Interviewer: Which surface of the target does this binder cover?

Designer: The target is ribosomal-protein-alanine acetyltransferase from Clostridia. The 93-residue helical minibinder covers its first strand and the following loop, neighbouring strands and loops, and the end of a helix. All structures and outcomes here are computed predictions, not laboratory measurements.

Interviewer: The target sequence is: MQIQEVFDQKVKSDICNIILRELPDWFGVEASIVDYVSKVKTMPFYAVFDEQTPVGFVAIKIHNTYTAEVCVMGVINRYQRGGLGTRLISAVEEYCCSNNFEFLTVKTLADTVQYEPYERTRRFYHKMGFVPLEIFPLHWDEENPCLFMAKKL

The starting binder is: NEYLSDEEQEELIAEFQAEAEAMSDEELREAREEGKEEIKELVDEIRALGRRDPELERELAIKRLRQRVYISESLYRRGGDPNDPEFRRRLRQ

Predicted starting complex, target first:
């Protein structure tokens, strides 16, 4: 399996659309999927391929010269135990270091909501070195409080 | 938000991809290190200004795009099939 950057906007949106729709436990709201599929077209975008089939991706949002963010990422279920998430985050970090960013951030579901798929997601980001900074209760909506996490690069 | 039109980006990606493919592994590594230093200098300049300068932001966008293409070619050489140039082009279009 190989990690490659995708530059073509249509290929980015197609990969994002396919992968997120295979992950309903994390991405169950149609409007959110449509929004991500549109947004990723203009972002730095890394995908992991099994031969030529995309099985995971990550898109990077740039905030300023100091800070980049993992805007959205996903690995389809049957590949999730193979360390592909770690490899995608490593590609993001190489991008950030080569571009002189100091912080990498991510937003995820806060631990005030008991939901096992996002418990695994928070453990993954903690393992990658992200630490919680703040909960934004209304960033998405009251039922989905946002945990803002950061990693010093 | 972007300082480069979609058409400009496509033209630059094609140019930078051709440059990267012409380099040996060592030349590509050296170019990536040089690009990292150039980006650092430009980022330091932008941070010191305290205001937005569209010409510096455009220059940074171009340098970052070049760096991304060079890194992407290194990634391709490590894991891609050298006998499948059409897959490489699909990623770049």
């Amino acid at each position: 399996m190989q990690i490659q950057e995708v530059f073509d906007q249509k290929v980015k949106s197609d990969i994002c659309n396919i992968i997120l729709r295979e992950l309903p436990d994390w991405f169950g709201v149609e409007a959110s999927i449509v929004d991500y599929v549109s947004k990723v077209k203009t972002m730095p975008f890394y995908a992991v391929f099994d031969e030529q089939t995309p099985v995971g991706f990550v898109a990077i949002k740039i905030h300023n010269t100091y800070t980049a963010e993992v805007c959205v990422m996903g690995v389809i279920n049957r590949y999730q135990r193979g360390g592909l998430g770690t490899r995608l985050i490593s590609a993001v970090e190489e991008y950030c270091c080569s571009n002189n960013f100091e912080f990498l951030t991510v937003k995820t579901l806060a631990d005030t909501v008991q939901y096992e798929p996002y418990e695994r997601t928070r453990r993954f980001y903690h393992k990658m070195g992200f630490v919680p900074l703040e909960i934004f209760p209304l960033h998405w909506d009251e039922e989905n409080p946002c945990l803002f996490m950061a990693k010093k690069l | 938000n972007e300082y480069l039109s979609d058409e400009e980006q496509e033209e630059l990606i094609a140019e930078f991809q051709a440059e990267a493919e012409a380099m040996s592994d060592e030349e590509l590594r050296e170019a990536r290190e040089e690009g990292k230093e150039e980006i650092k200098e430009l980022v330091d300049e932008i941070r010191a200004l305290g205001r937005r300068d569209p010409e510096l932001e455009r220059e940074l966008a171009i340098k970052r795009l070049r760096q991304r293409v060079y890194i992407s070619e290194s990634l391709y050489r490590r894991g891609g099939d050298p006998n499948d140039p059409e897959f490489r082009r699909r990623l770049r279009q």

Binder Arg64, in helix 3, hydrogen-bonds to target Asn99 and lies against Phe101. Is Arg64Gln predicted to be a poorer binder?

Designer: No, an equivalent one. Glutamine keeps only the Asn99 packing, so the hydrogen bonds seem dispensable. The parent sequence, our best so far, changes only when a round improves on it.

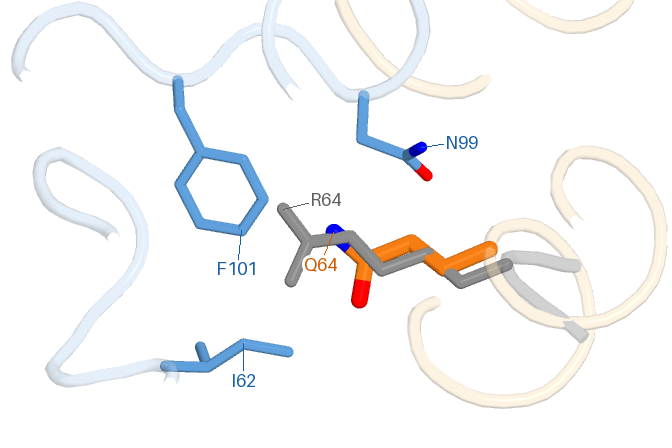
Arg64Gln, with the old side chain gray, the new one orange, and target Ile62, Asn99 and Phe101 blue. Only one of the repeated predictions is pictured each time, with dashes for its possible hydrogen bonds; the text follows the consensus of the predictions, so the two can differ.

Interviewer: Ser72, in helix 3, rests against target Phe7. Would Ser72Leu be expected to raise or lower binding?

Designer: Lower it sharply, most likely. No reliable bound arrangement emerges, perhaps because branched, nonpolar leucine fits badly beside the target backbone.

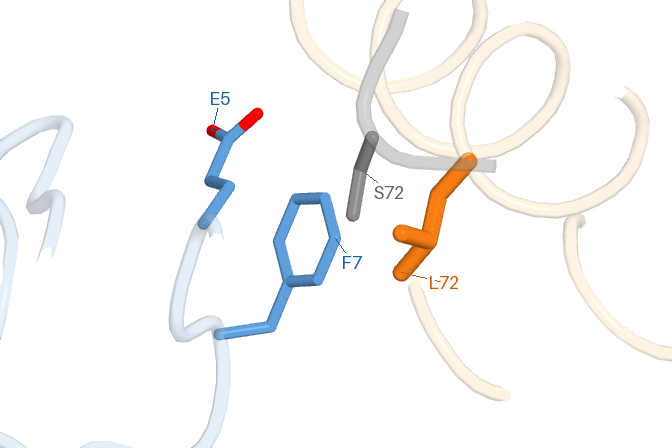
Ser72Leu with target Glu5 and Phe7.

Interviewer: The binder's terminal Gln93 grazes target Asp8. Would Gln93Tyr bind better or worse?

Designer: About the same, by prediction. Tyrosine stays just as peripheral.

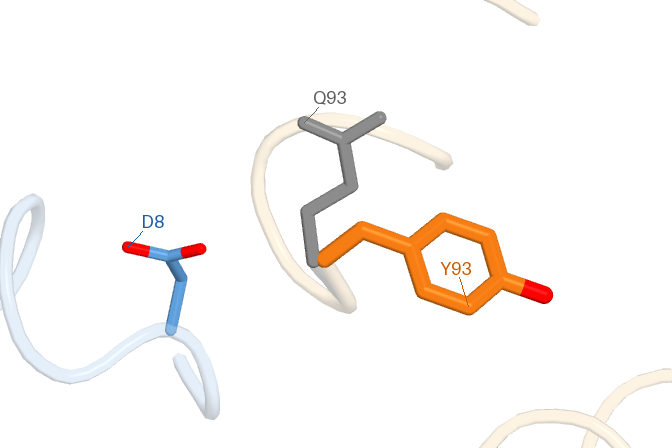
Gln93Tyr with target Asp8.

Interviewer: Leu91, in helix 4, contacts target Gln4 and Phe49, and its backbone hydrogen-bonds to those of Phe7 and Asp8. With Leu91Asn, is the complex more or less stable?

Designer: About equally stable, as modelled. Asparagine makes no lasting contact, but helix 3 gains packing against target Ile3, Glu94 and Ser98, which may compensate.

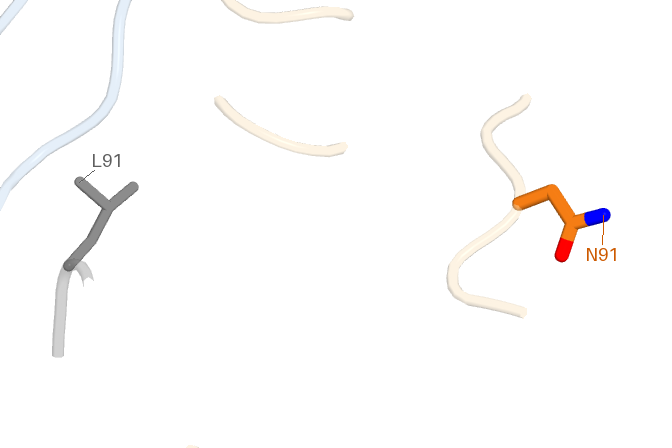
Leu91Asn, with the old binder overlaid on the new pose.

Interviewer: Gln67, in helix 3, brushes target Ser98. Is Gln67Tyr a poorer binder?

Designer: Yes, it is predicted to be poorer. Tyrosine hardly engages Ser98, and the binder shifts, losing helix 2 contacts with target Glu94, Ser98 and Asn99. The rigid ring may be hard to accommodate.

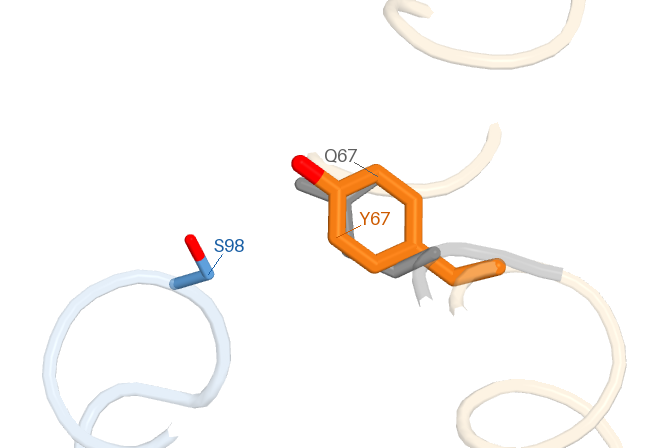
Gln67Tyr with target Ser98.

Interviewer: Asp6, in helix 1, hydrogen-bonds to target Gln9. Should Asp6Thr raise or lower binding?

Designer: Neither; predicted binding is unchanged. Threonine has no persistent contact, suggesting that bond contributes little.

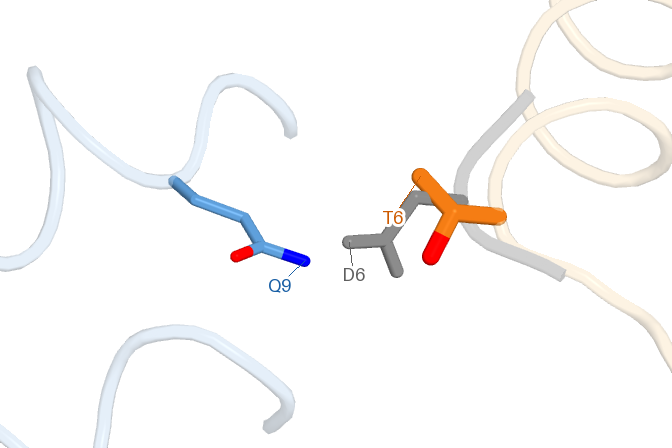
Asp6Thr with target Gln9.

Interviewer: Phe87, in helix 4, lies against target Phe49 and Gln52. Would Phe87Asp bind better or worse?

Designer: Neither, by prediction. Aspartate disengages, and binder Leu75, Tyr76 and Asp84 lose hydrogen bonds. The contacts don't explain why this is tolerated.

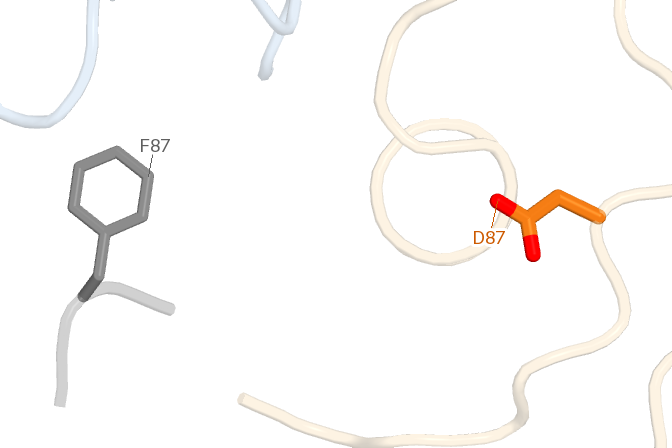
Phe87Asp, with the old binder overlaid on the new pose.

Interviewer: Gln17, in helix 1, has no consistent target contact. Would Gln17Ala make the complex more or less stable?

Designer: More stable, as computed, so it joins the parent sequence. Alanine makes no lasting contact either. Its strong helix preference may steady the binder's fold, though that is an inference.

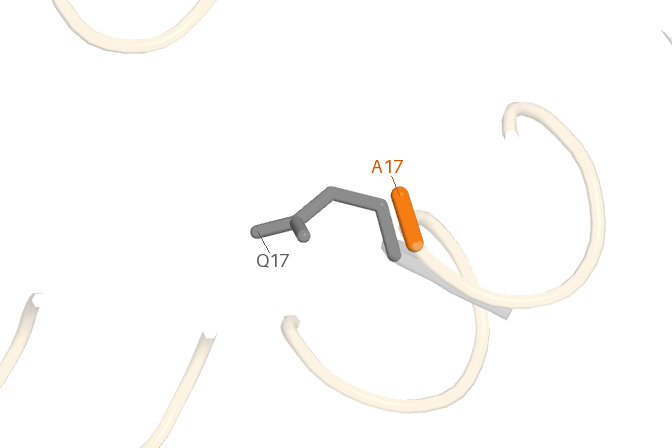
Gln17Ala, with no target residue near enough to show.

Interviewer: Arg90, in helix 4, hydrogen-bonds to target Gln52. Is Arg90Ser a poorer binder than this new parent sequence?

Designer: No, it is predicted to be equivalent. Serine skims target Asp8 and Val11, while binder Leu91 gains contact with target Val6, possibly offsetting the lost bond.

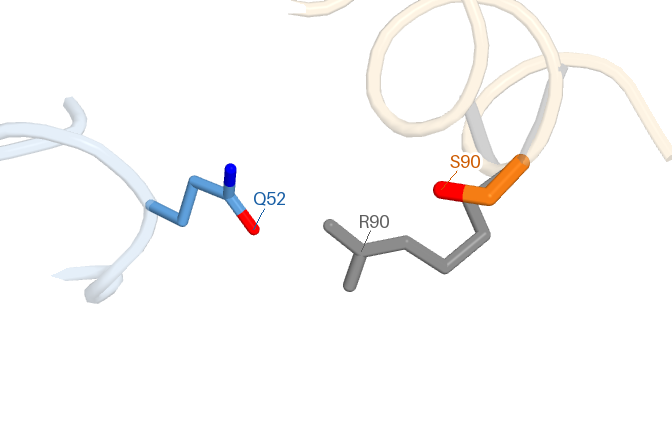
Arg90Ser with target Gln52.

Interviewer: Back at Ser72, against target Phe7, would Ser72Asn raise or lower binding?

Designer: It is expected to do neither. Asparagine contacts target Gln4, Glu5 and Phe7 and hydrogen-bonds to the Glu5 backbone. That polar partner may explain why it is tolerated where similarly sized leucine is not.

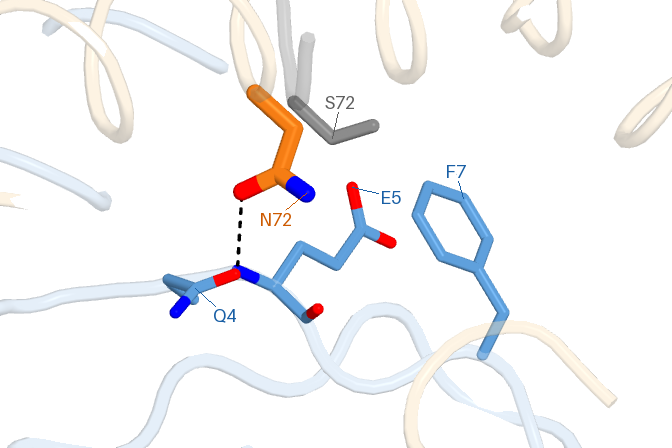
Ser72Asn with target Gln4, Glu5 and Phe7.

Interviewer: Binder Leu91 still meets target Gln4 and Phe49, with backbone bonds to Phe7 and Asp8. Would Leu91Met bind better or worse?

Designer: Worse, the prediction says. Methionine keeps the packing but loses the Asp8 bond. Asparagine loses more without penalty, on an earlier parent sequence, so the contacts leave this unexplained.

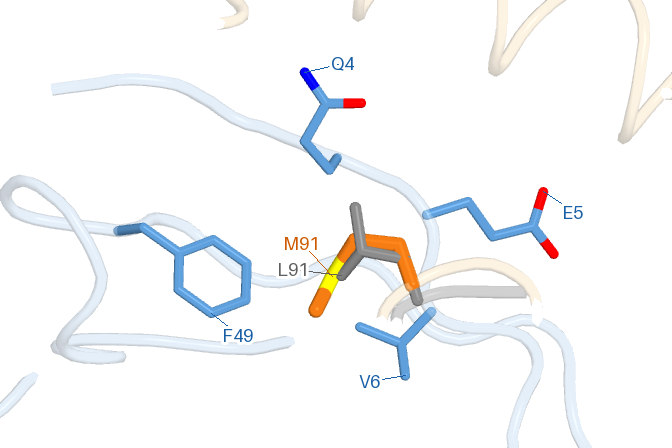
Leu91Met with target Gln4, Glu5, Val6 and Phe49.

Interviewer: If Phe87Arg replaces the ring against target Phe49 and Gln52, is the complex more or less stable?

Designer: Less stable, as modelled. Arginine finds no lasting partner, and binder Asp84 and Arg90 both lose their bonds to target Gln52. Since aspartate is tolerated, arginine's length or positive charge is a likelier cause than the missing ring.

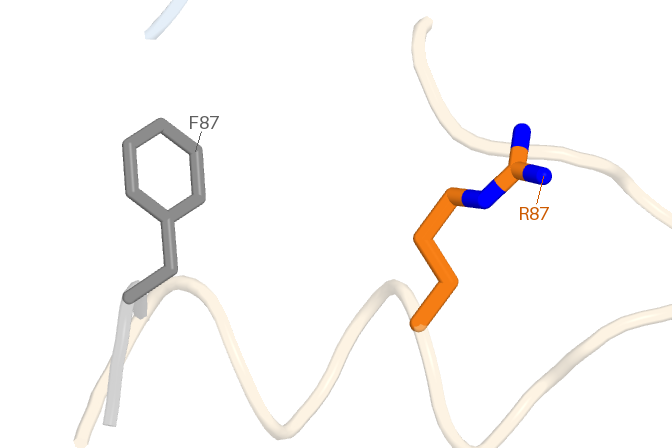
Phe87Arg, with the old binder overlaid on the new pose.

Interviewer: Leu65, in helix 3, only just reaches target Phe7. Is Leu65Gly a poorer binder?

Designer: Yes, by prediction. That contact disappears, as does a bond from binder Arg64 to target Asn99. Glycine's flexibility may loosen this central interface helix.

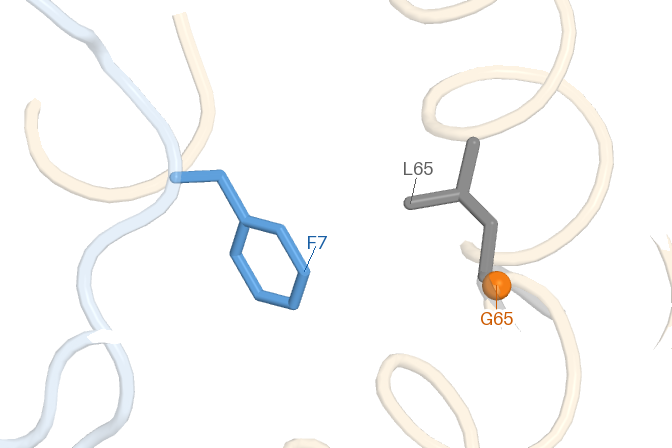
Leu65Gly with target Phe7.

Interviewer: Returning to Gln67 and its light touch on target Ser98, would Gln67Met be expected to raise or lower binding?

Designer: Raise it, most likely, and it enters the parent sequence. Methionine settles against Ser98, and binder Leu91 gains contact with target Val6. A flexible nonpolar chain can probably adapt to this helix end where tyrosine's ring cannot.

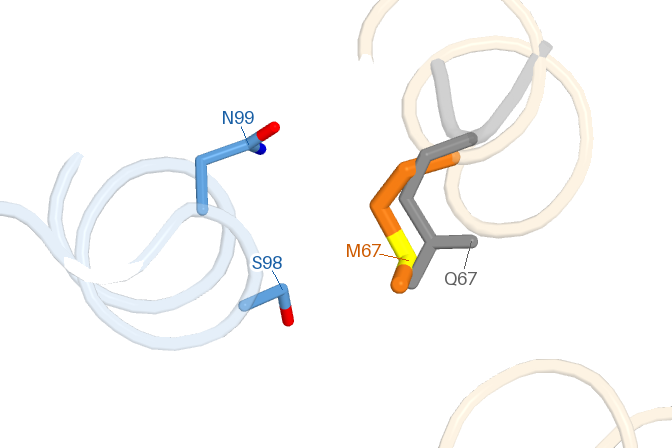
Gln67Met with target Ser98 and Asn99.

Interviewer: Binder Asp6 now only grazes target Gln9. Would Asp6Ser bind better or worse?

Designer: About the same, as computed. Serine grazes it too, again suggesting that the charge matters little.

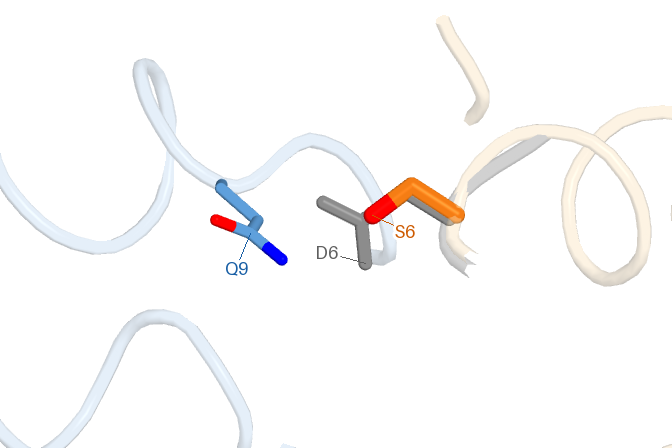
Asp6Ser with target Gln9.

Interviewer: Ile13, in helix 1, leans on target Phe7. Does Ile13Leu make the complex more or less stable?

Designer: About equally stable, by prediction. Leucine keeps the contact, so either aliphatic shape seems to suit the ring.

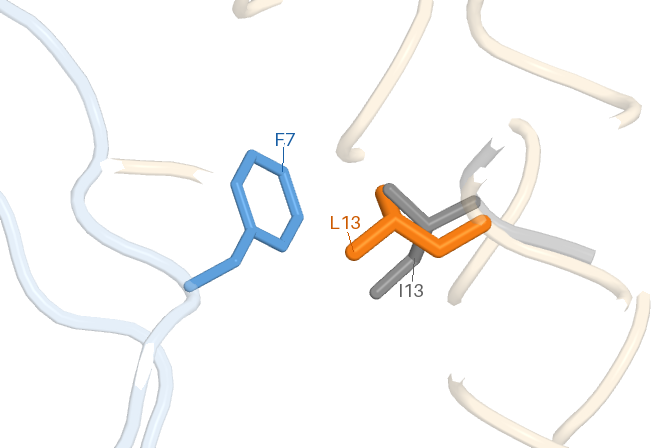
Ile13Leu with target Phe7.

Interviewer: Tyr76, in helix 3, now has only glancing contact with target Gln2 and Gln4. Is Tyr76Trp a poorer binder?

Designer: No, it is predicted to be better, and becomes the parent sequence. Binder Trp76 and Leu75 both gain packing and backbone hydrogen bonds with target Gln4. The broader ring may seat the helix more firmly against that strand.

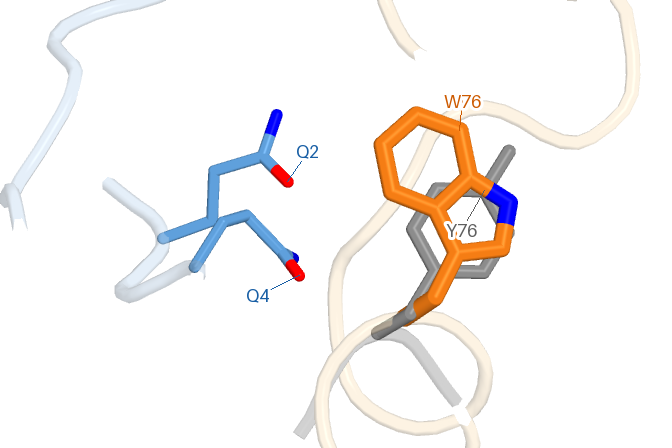
Tyr76Trp with target Gln2 and Gln4.

Interviewer: Binder Arg90 still hydrogen-bonds to target Gln52. Would Arg90Ala be expected to raise or lower binding?

Designer: Lower it, most likely. Alanine loses contact, and binder Leu75 slips from target Gln4 to Ile3. Serine is tolerated, so polarity may help here, although the parent sequences differ.

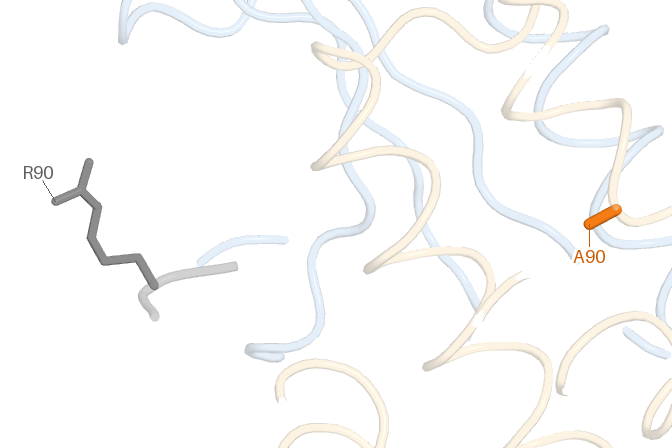
Arg90Ala, with the old binder overlaid on the new pose.

Interviewer: Which design is best overall?

Designer: Gln17Ala+Gln67Met+Tyr76Trp, which has a confidently modelled interface and is predicted to bind far better than the start. Its sequence is: NEYLSDEEQEELIAEFAAEAEAMSDEELREAREEGKEEIKELVDEIRALGRRDPELERELAIKRLRMRVYISESLWRRGGDPNDPEFRRRLRQ

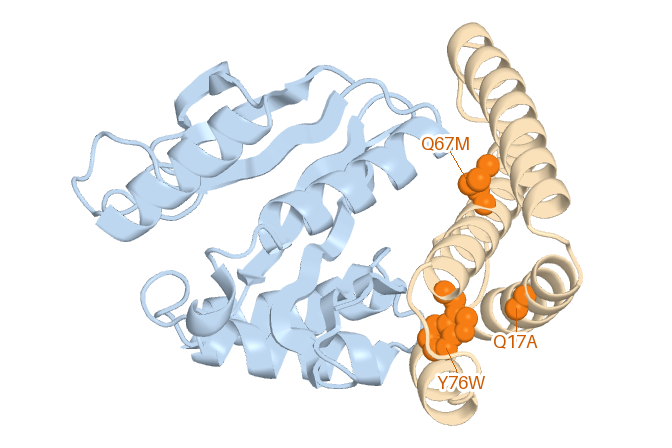
The final complex, with the target pale blue, the binder pale orange and the Gln17Ala+Gln67Met+Tyr76Trp side chains as orange spheres.

Interviewer: What does this target want from a binder?

Designer: The predictions favor a well-seated helix 3, with flexible, nonpolar methionine at 67 against target Ser98, a broad tryptophan at 76 against target Gln4, and a small polar residue at 72. Away from the interface, they favor alanine at 17.

In the final model, binder Ile13, Arg68, Val69 and Ser72 surround target Phe7. Arginines meet the target's acids: binder Arg68 pairs with Glu5, Arg47 with Glu102, and Arg32 and Arg78 with Glu94, though no round tests these salt bridges. Helix 4 covers target Phe49 and Gln52 through Phe87, Arg90 and Leu91. Each tolerates one substitution and suffers from another, so the predictions favor keeping them. Binder positions 6, 64 and 93 look more permissive.

The changes to avoid, by prediction, are leucine at 72 above all, then tyrosine at 67, glycine at 65, arginine at 87, alanine at 90 and methionine at 91.